# A nanobody against a MoaD/ThiS family protein

The surface this nanobody covers is made of two helical stretches and the loop between them, on a MoaD/ThiS family protein from Gammaproteobacteria. It mixes nonpolar side chains, including prolines, with charges of both signs.

Target sequence: MALVIFSSELQKFTGEERVEVSASTYRQLVDGILKRYPDMPPEEITEKAVSIDGMIIQDPLLDPVDENSEVHFLDRISGG

Starting nanobody: EVQLVESGGGLVQAGGSLRLSCVASGIDIKNHIMAWYRQPPGNERDWVATILEDGTNYADSVKGRFTVSRDNAKNTLYLQMNSLEPEDTATYYCWDFETGIWGQGTLVTVSS

Folding the sequences together gives this model.
Amino acid sequence: MALVIFSSELQKFTGEERVEVSASTYRQLVDGILKRYPDMPPEEITEKAVSIDGMIIQDPLLDPVDENSEVHFLDRISGG
Amino acid sequence: EVQLVESGGGLVQAGGSLRLSCVASGIDIKNHIMAWYRQPPGNERDWVATILEDGTNYADSVKGRFTVSRDNAKNTLYLQMNSLEPEDTATYYCWDFETGIWGQGTLVTVSS
């Protein structure tokens, strides 16, 4: 299972910092998260920066996620 | 090209019902994560409902009154809105997670 680490903003919906999700793509990972946390608007996920195994991904939509991957959702820095 | 086109909005009395449609073209929406949002007049856009491959999620303000569904054969997303309240007045937008594309919106006005 992939390990998902939530930003502090996402933790308002999850109540936990990390969870394991079974997925082979980013879409499946997001599907698993939204099923687990039904009050989360999907825009909260799309507004976050995403790191998959240490790599910041700009448009992760169909990127593969390995069963042992570590996926971080990061609050974007408010510039401006 | 990929497009989402909403329809079904209009004027309705409080307590009434409407069904919104969002027809997709240029993509097959089967199994997509898709959502409905709404923007009340003079306010920011709010999340309403999400459809997943095997499930649906709703904002607290619409739970039990709204139902999102999908007809894969028609490549169409639906929002059934029941027991409408004046606070439901908004422009309703269809959104596809996969493409990031929004529809143009359809206006729903609920009168008291």

The structures and binding effects described here are all computed, and none is measured. Residues are numbered sequentially along each chain, without an antibody numbering scheme.

At the start, the binder's CDR1 and CDR2 loops lie along the target helix bearing Arg27, Asp31 and Leu34. Its framework meets the target from Asp39 to Glu43, and CDR3 reaches target Tyr26, Thr46 and Leu61. Each candidate carries mutations in the binder and is compared with the reference, the best design so far.

## CDR2 and the salt bridge from CDR3

What happens with Thr50Met + Leu52Gln? In CDR2, Thr50 rests on target Pro42, and Leu52 lies against target Leu34 and Lys35. The candidate underperforms by a wide margin in silico, and no reliable bound structure emerges. Methionine may crowd the proline, and glutamine may be too polar for its neighbors, but this pair cannot separate the two effects.

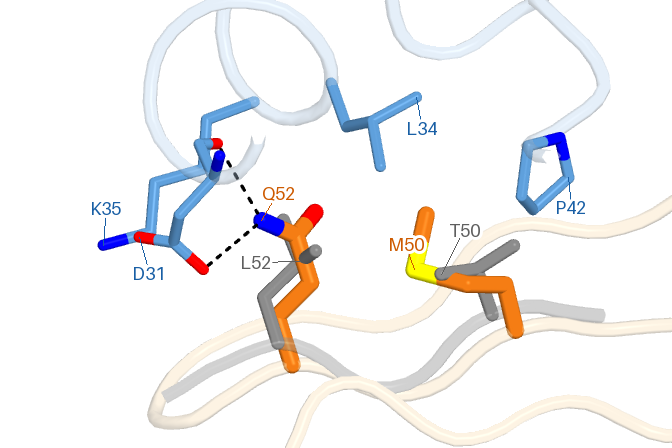
Thr50Met + Leu52Gln near target Asp31, Leu34, Lys35 and Pro42, with old side chains in gray, new ones in orange and target residues in blue. Throughout, dashed lines are the polar contacts of just the one model drawn; the text follows the consensus of the predictions, so the two can differ.

Does Tyr58Trp matter, given that this CDR2 tyrosine only grazes target Pro38 and Asp39? Predicted affinity is essentially unchanged, and the reference stays. Tryptophan is just as peripheral, which probably explains the tolerance. Elsewhere, a hydrogen bond from binder Tyr37 to target Glu43 and the salt bridge from binder Lys63 to target Asp39 disappear without evident net cost.

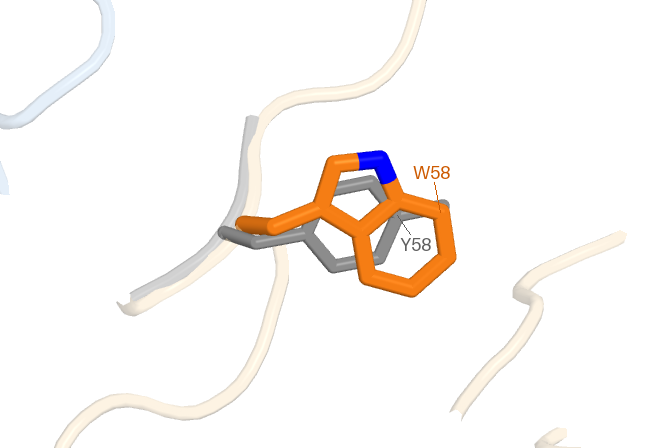
Tyr58Trp, with no target residue near enough to be drawn.

In CDR3, Glu98 forms a salt bridge with target Arg27 and leans on Arg27 and Leu61. What does shortening it through Glu98Asp do? Predicted affinity increases, and this candidate becomes the reference. Aspartate keeps the same partners, while binder Leu52 gains contact with target Asp31. A shorter acid may give up less flexibility in making the bridge, although the contacts alone do not settle the reason.

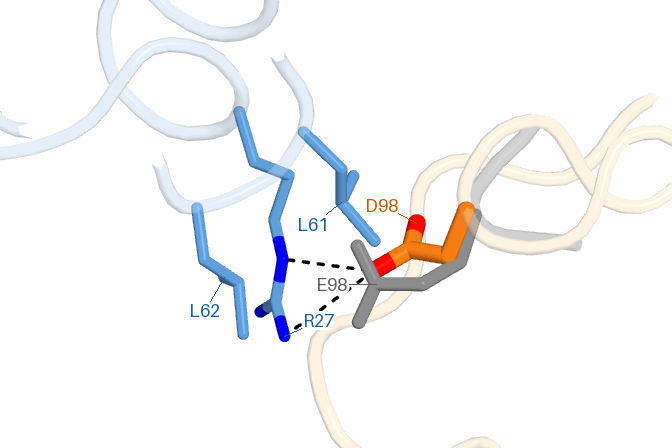
Glu98Asp beside target Arg27, Leu61 and Leu62.

What about Leu52Lys, where the leucine now touches target Asp31, Leu34 and Lys35? Predicted affinity decreases sharply, so the mutation is dropped. The binder has no dependable placement, leaving no contacts to inspect. Lysine could in principle pair with Asp31, but it probably spoils a nonpolar contact with Leu34 while bringing positive charge close to Lys35.

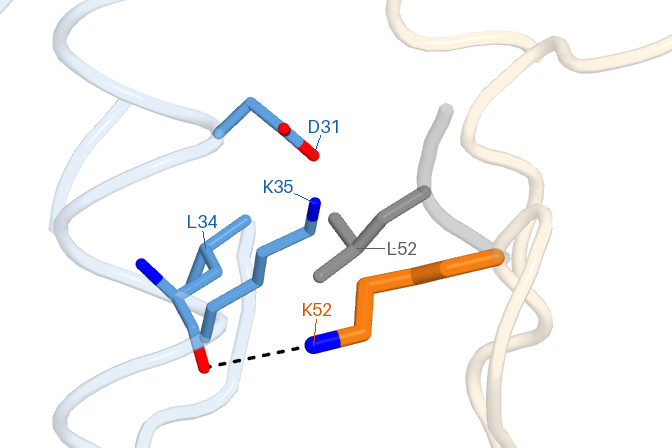
Leu52Lys beside target Asp31, Leu34 and Lys35.

Next door, binder Glu53 makes a backbone hydrogen bond to target Asp31, while its negative charge sits near that same acid. How does Glu53Leu fare? It performs on a par with the reference in silico and is not kept. Leucine preserves the hydrogen bond, removes the like-charge pairing and settles against Asp31. Any relief from repulsion is apparently too small to register, or is offset by covering a charged group.

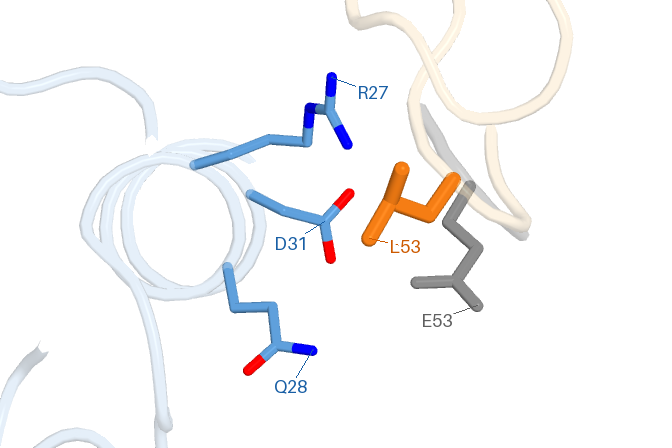
Glu53Leu beside target Arg27, Gln28 and Asp31.

## Around target Arg27

Suppose that mutation comes with one in CDR1, as His32Lys + Glu53Leu? His32 only brushes target Arg27, and Glu53 still faces target Asp31. This pair outperforms the reference in silico and replaces it.

Lys32 now lies against Arg27, and Leu53 spreads across target Arg27, Gln28 and Asp31, keeping its backbone bond. Farther away, binder Trp95 and Trp102 gain contact with target Glu43, and binder Phe97 trades target Leu61 for Ile45. Binder Leu52 lets go of Asp31, and Asp98 stops packing on Arg27 but retains the salt bridge. The binder seems to reseat itself, perhaps helped by lysine's hydrocarbon stem lying along the arginine. Since Glu53Leu alone is neutral, Lys32 appears to matter, though it may need Leu53 beside it.

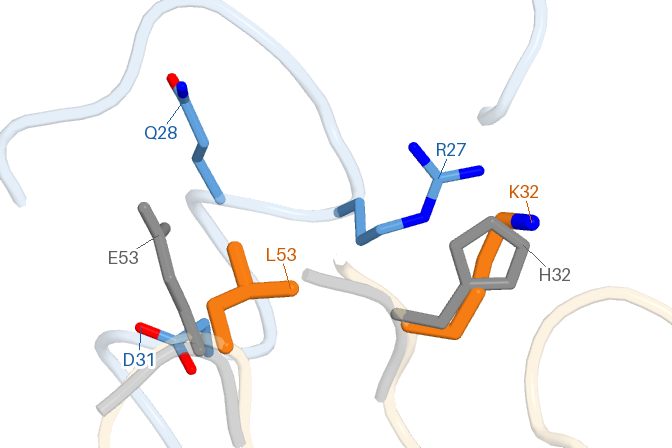
His32Lys + Glu53Leu beside target Arg27, Gln28 and Asp31.

How does this region respond to Asn31Gly + Leu53Ile? Asn31, in CDR1, now scarcely reaches target Arg27, while Leu53 covers target Arg27, Gln28 and Asp31. Predicted affinity holds level, and neither mutation is retained. Glycine remains marginal, and isoleucine reproduces leucine's contacts, suggesting that either shape serves. Binder Lys32 also comes near the like charge of Arg27, with no apparent net penalty.

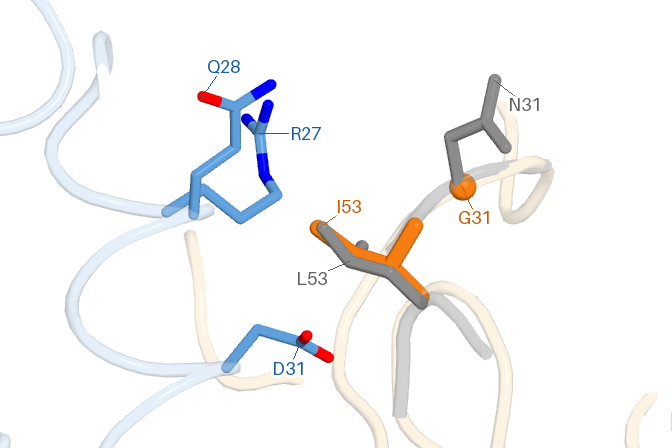
Asn31Gly + Leu53Ile near target Arg27, Gln28 and Asp31.

What follows from Tyr58Phe + Asp98Gly? Tyr58 skims target Pro38 and Asp39, and Asp98 pairs with target Arg27 while touching Leu61. The candidate underperforms in silico and is set aside. Phenylalanine skims the same residues, but glycine gives up the salt bridge and hardly reaches either partner. Position 58 has already tolerated tryptophan, so losing the acid is the likelier cause, though it is not tested alone.

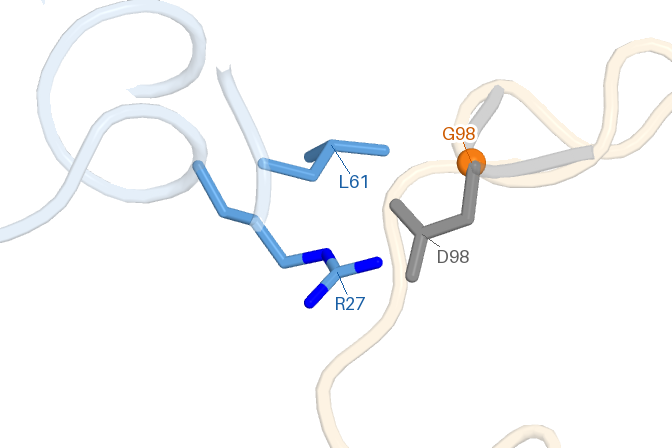
Asp98Gly beside target Arg27 and Leu61.

## Contacts with target Val30 and Leu34

Binder Asn57, in CDR2, hydrogen-bonds to the backbone of target Leu34 and rests on Pro38. Phe97, in CDR3, nestles among target Tyr26, Val30, Ile45 and Thr46. What is the effect of Asn57Leu + Phe97Tyr? Predicted affinity falls steeply, no convincing complex is found, and the reference stands. Leucine's side chain cannot make asparagine's hydrogen bond, and tyrosine brings a hydroxyl into largely nonpolar surroundings. Either could be responsible.

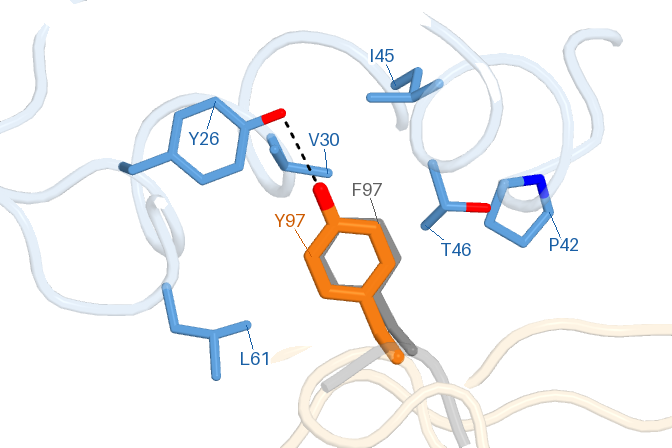
Phe97Tyr among target Tyr26, Val30, Pro42, Ile45, Thr46 and Leu61.

And Ile33Val + Ala35Glu, both in CDR1? Ile33 spans target Arg27, Val30, Asp31 and Leu34, while Ala35 just reaches target Pro42. This candidate underperforms badly in silico and is discarded. Its binding geometry is too uncertain to read. Valine may leave a gap against the helix, and glutamate may bury a charge beside the proline, but their shares are unknown.

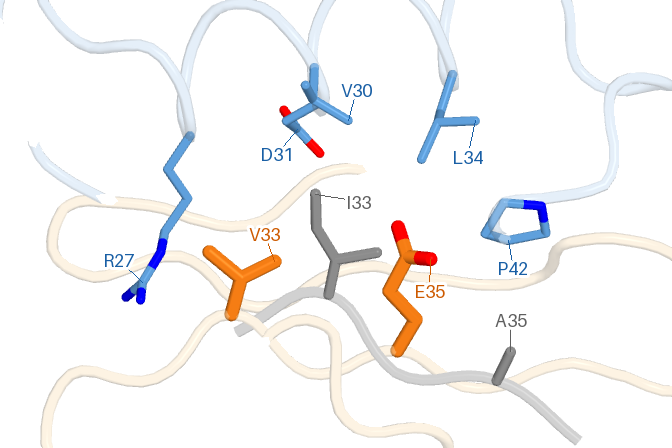
Ile33Val + Ala35Glu near target Arg27, Val30, Asp31, Leu34 and Pro42.

What does Asn31Gly do by itself, at a position that only glances target Arg27? Predicted affinity is about the same, so the reference keeps its asparagine. Glycine makes similarly faint contact, suggesting that this side chain contributes little.

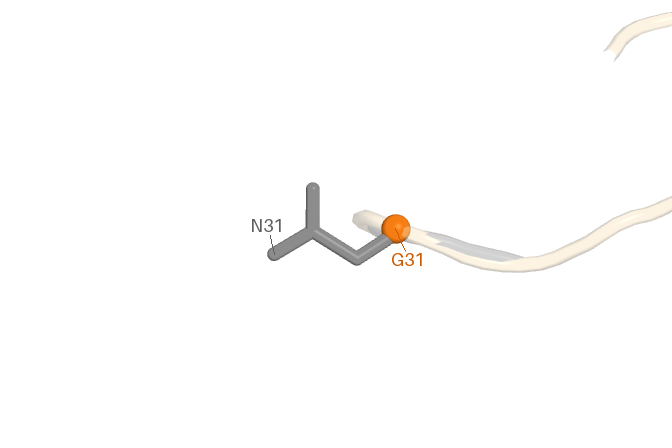
Asn31Gly, with no target residue within drawing range.

Now take Leu52Gln + Phe97Tyr, with Leu52 on target Leu34 and Lys35, and Phe97 among target Tyr26, Val30, Ile45 and Thr46. How do these work together? Predicted affinity decreases, and the pair is not adopted.

Gln52 exchanges leucine's packing for a hydrogen bond to the backbone of target Asp31, and Tyr97 loses Tyr26. Binder Asn31 gains a backbone bond to target Arg27, and binder Asp54 a salt bridge to target Lys35. However, binder Lys32 and Leu53 withdraw from Arg27, and Leu53 also leaves target Gln28. The new polar links apparently fail to repay the lost packing. Tyr97 does permit a defined complex here, which casts some suspicion on Leu57 in the earlier pair.

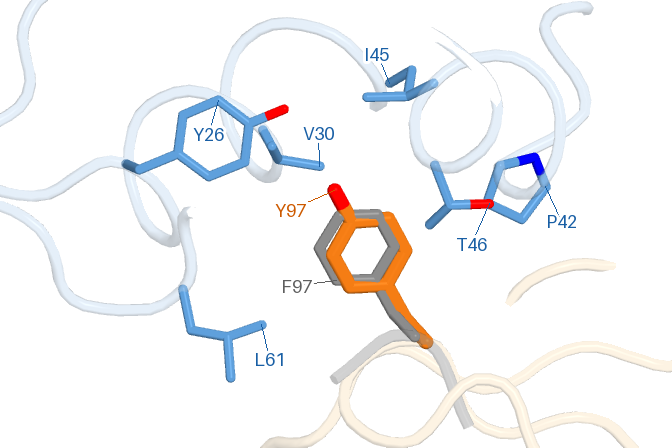
Phe97Tyr surrounded by target Tyr26, Val30, Pro42, Ile45, Thr46 and Leu61.

Then what of Leu52Gln alone, replacing the leucine on target Leu34 and Lys35? It underperforms in silico, leaving the reference in place. Glutamine bonds to both the backbone and side chain of target Asp31, and binder Asp54 again pairs with Lys35. Yet leucine's contacts are gone, binder Ile33 loses target Arg27, and binder Leu53 loses target Arg27 and Gln28. This mutation is thus sufficient for a predicted loss, probably because it loosens packing along the helix.

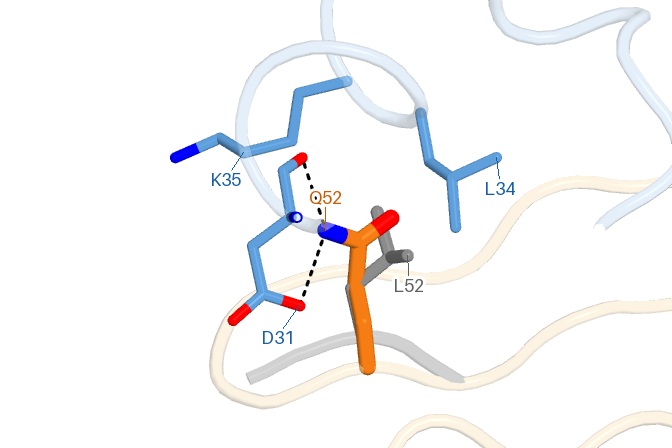
Leu52Gln beside target Asp31, Leu34 and Lys35.

Is a small nonpolar group enough against target Leu34 and Lys35, as in Leu52Ala? Predicted affinity goes down, and leucine stays. Alanine reaches neither residue and only grazes target Asp31, which binder Ile33 stops touching. Binder Asp54 swaps its backbone bond to Lys35 for a salt bridge and approaches the like charge of Asp31, while binder Arg45 pairs with target Glu43. Taken with lysine and glutamine, this suggests that position 52 needs both bulk and nonpolar character.

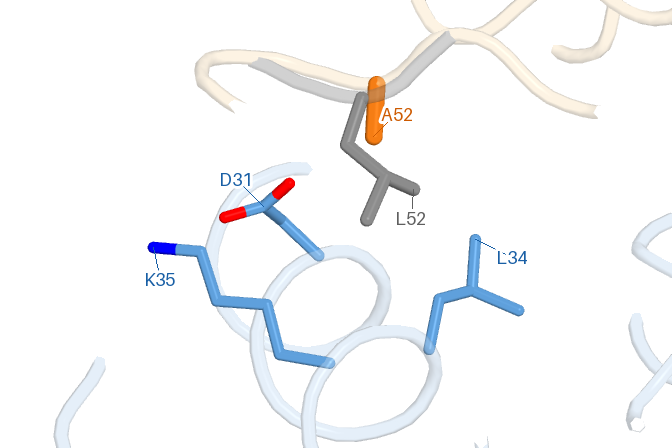
Leu52Ala beside target Asp31, Leu34 and Lys35.

## Across the two target helices

Gly100, in CDR3, has no steady partner on the target. What comes of Gly100Val? The candidate outperforms the reference in silico and is carried forward. Valine packs against target Thr46, adding a contact where there was no side chain. Its branched shape probably suits threonine's methyl group, and it may also stiffen the loop.

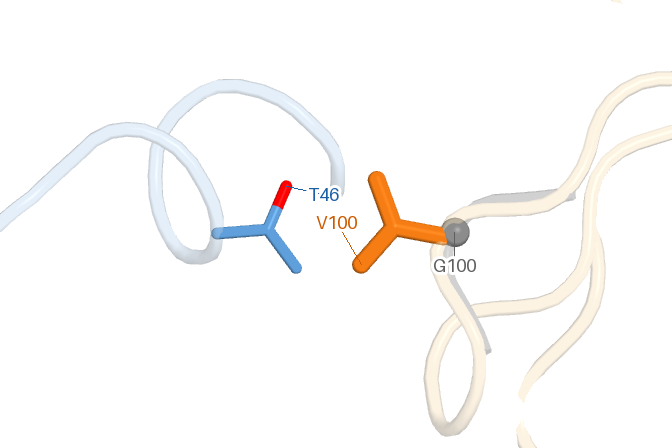
Gly100Val beside target Thr46.

How do the larger side chains of Asn57Arg + Tyr58Trp fare? Asn57 bonds to the backbone of target Leu34 and touches Pro38, while Tyr58 grazes target Pro38 and Asp39. Predicted affinity decreases, so both are left behind. Arginine bonds to the backbone of target Lys35 instead and lies against Lys35 and Pro38, while tryptophan brushes only Pro38. Because Tyr58Trp was neutral in the starting design, arginine is the likelier cause, perhaps through losing the Leu34 bond.

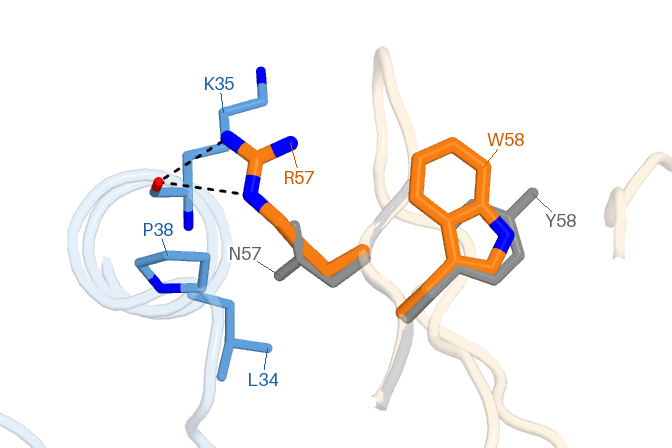
Asn57Arg + Tyr58Trp near target Leu34, Lys35 and Pro38.

What does Ile33Phe do where isoleucine meets target Arg27, Val30, Asp31 and Leu34? It underperforms heavily in silico, and the reference is unchanged. The ring retains Arg27, Val30 and Asp31 but misses Leu34. Binder Lys32 and Leu53 lose their packing on Arg27, with Lys32 left near its like charge, and Leu53 also loses target Gln28. Binder Tyr37 gains packing and a hydrogen bond with target Glu43, evidently too little to compensate. The larger ring probably wedges neighboring residues away from the helix.

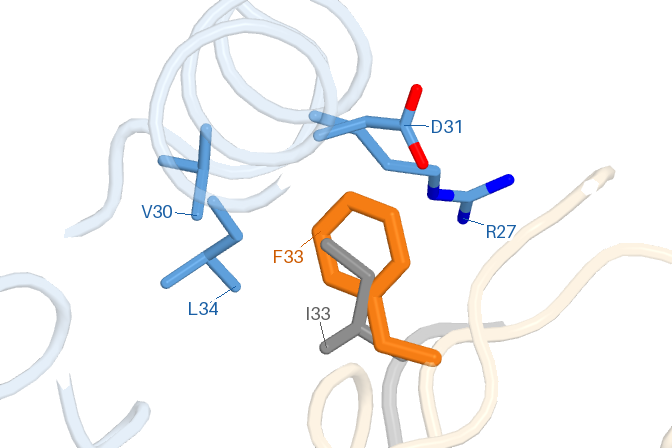
Ile33Phe beside target Arg27, Val30, Asp31 and Leu34.

## The whole interface

The best design carries His32Lys + Glu53Leu + Glu98Asp + Gly100Val. Its predicted affinity is far above that of the starting nanobody, and its interface is modelled with confidence.

Final nanobody: EVQLVESGGGLVQAGGSLRLSCVASGIDIKNKIMAWYRQPPGNERDWVATILLDGTNYADSVKGRFTVSRDNAKNTLYLQMNSLEPEDTATYYCWDFDTVIWGQGTLVTVSS

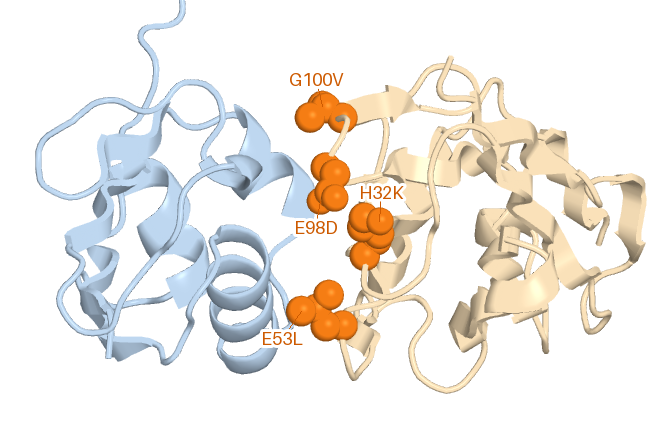
The final complex, with the target in pale blue, the binder in pale orange and side chains that differ from the start as orange spheres.

What does this target want from a binder? The predictions favor closely fitted nonpolar side chains along its helices: binder Ile33 against target Val30 and Leu34, Leu52 against target Leu34 and Lys35, and Val100 against target Thr46. Around target Arg27, they favor a short acid at binder position 98, together with Lys32 and a leucine or isoleucine at 53.

With less direct evidence, they favor keeping binder Phe97 in its nonpolar pocket, Asn57 for its bond to the target backbone, and small residues at 35 and 50 beside target Pro42. Binder Tyr37, Trp47 and Trp95 also contact the stretch around that proline, but remain untested. Binder positions 31 and 58 appear tolerant.

The predictions disfavor a polar, charged or very small residue at binder position 52, a phenylalanine ring at 33, and probably the loss of the acid at 98. In these models, extra hydrogen bonds and salt bridges do not make up for lost packing along the target helix.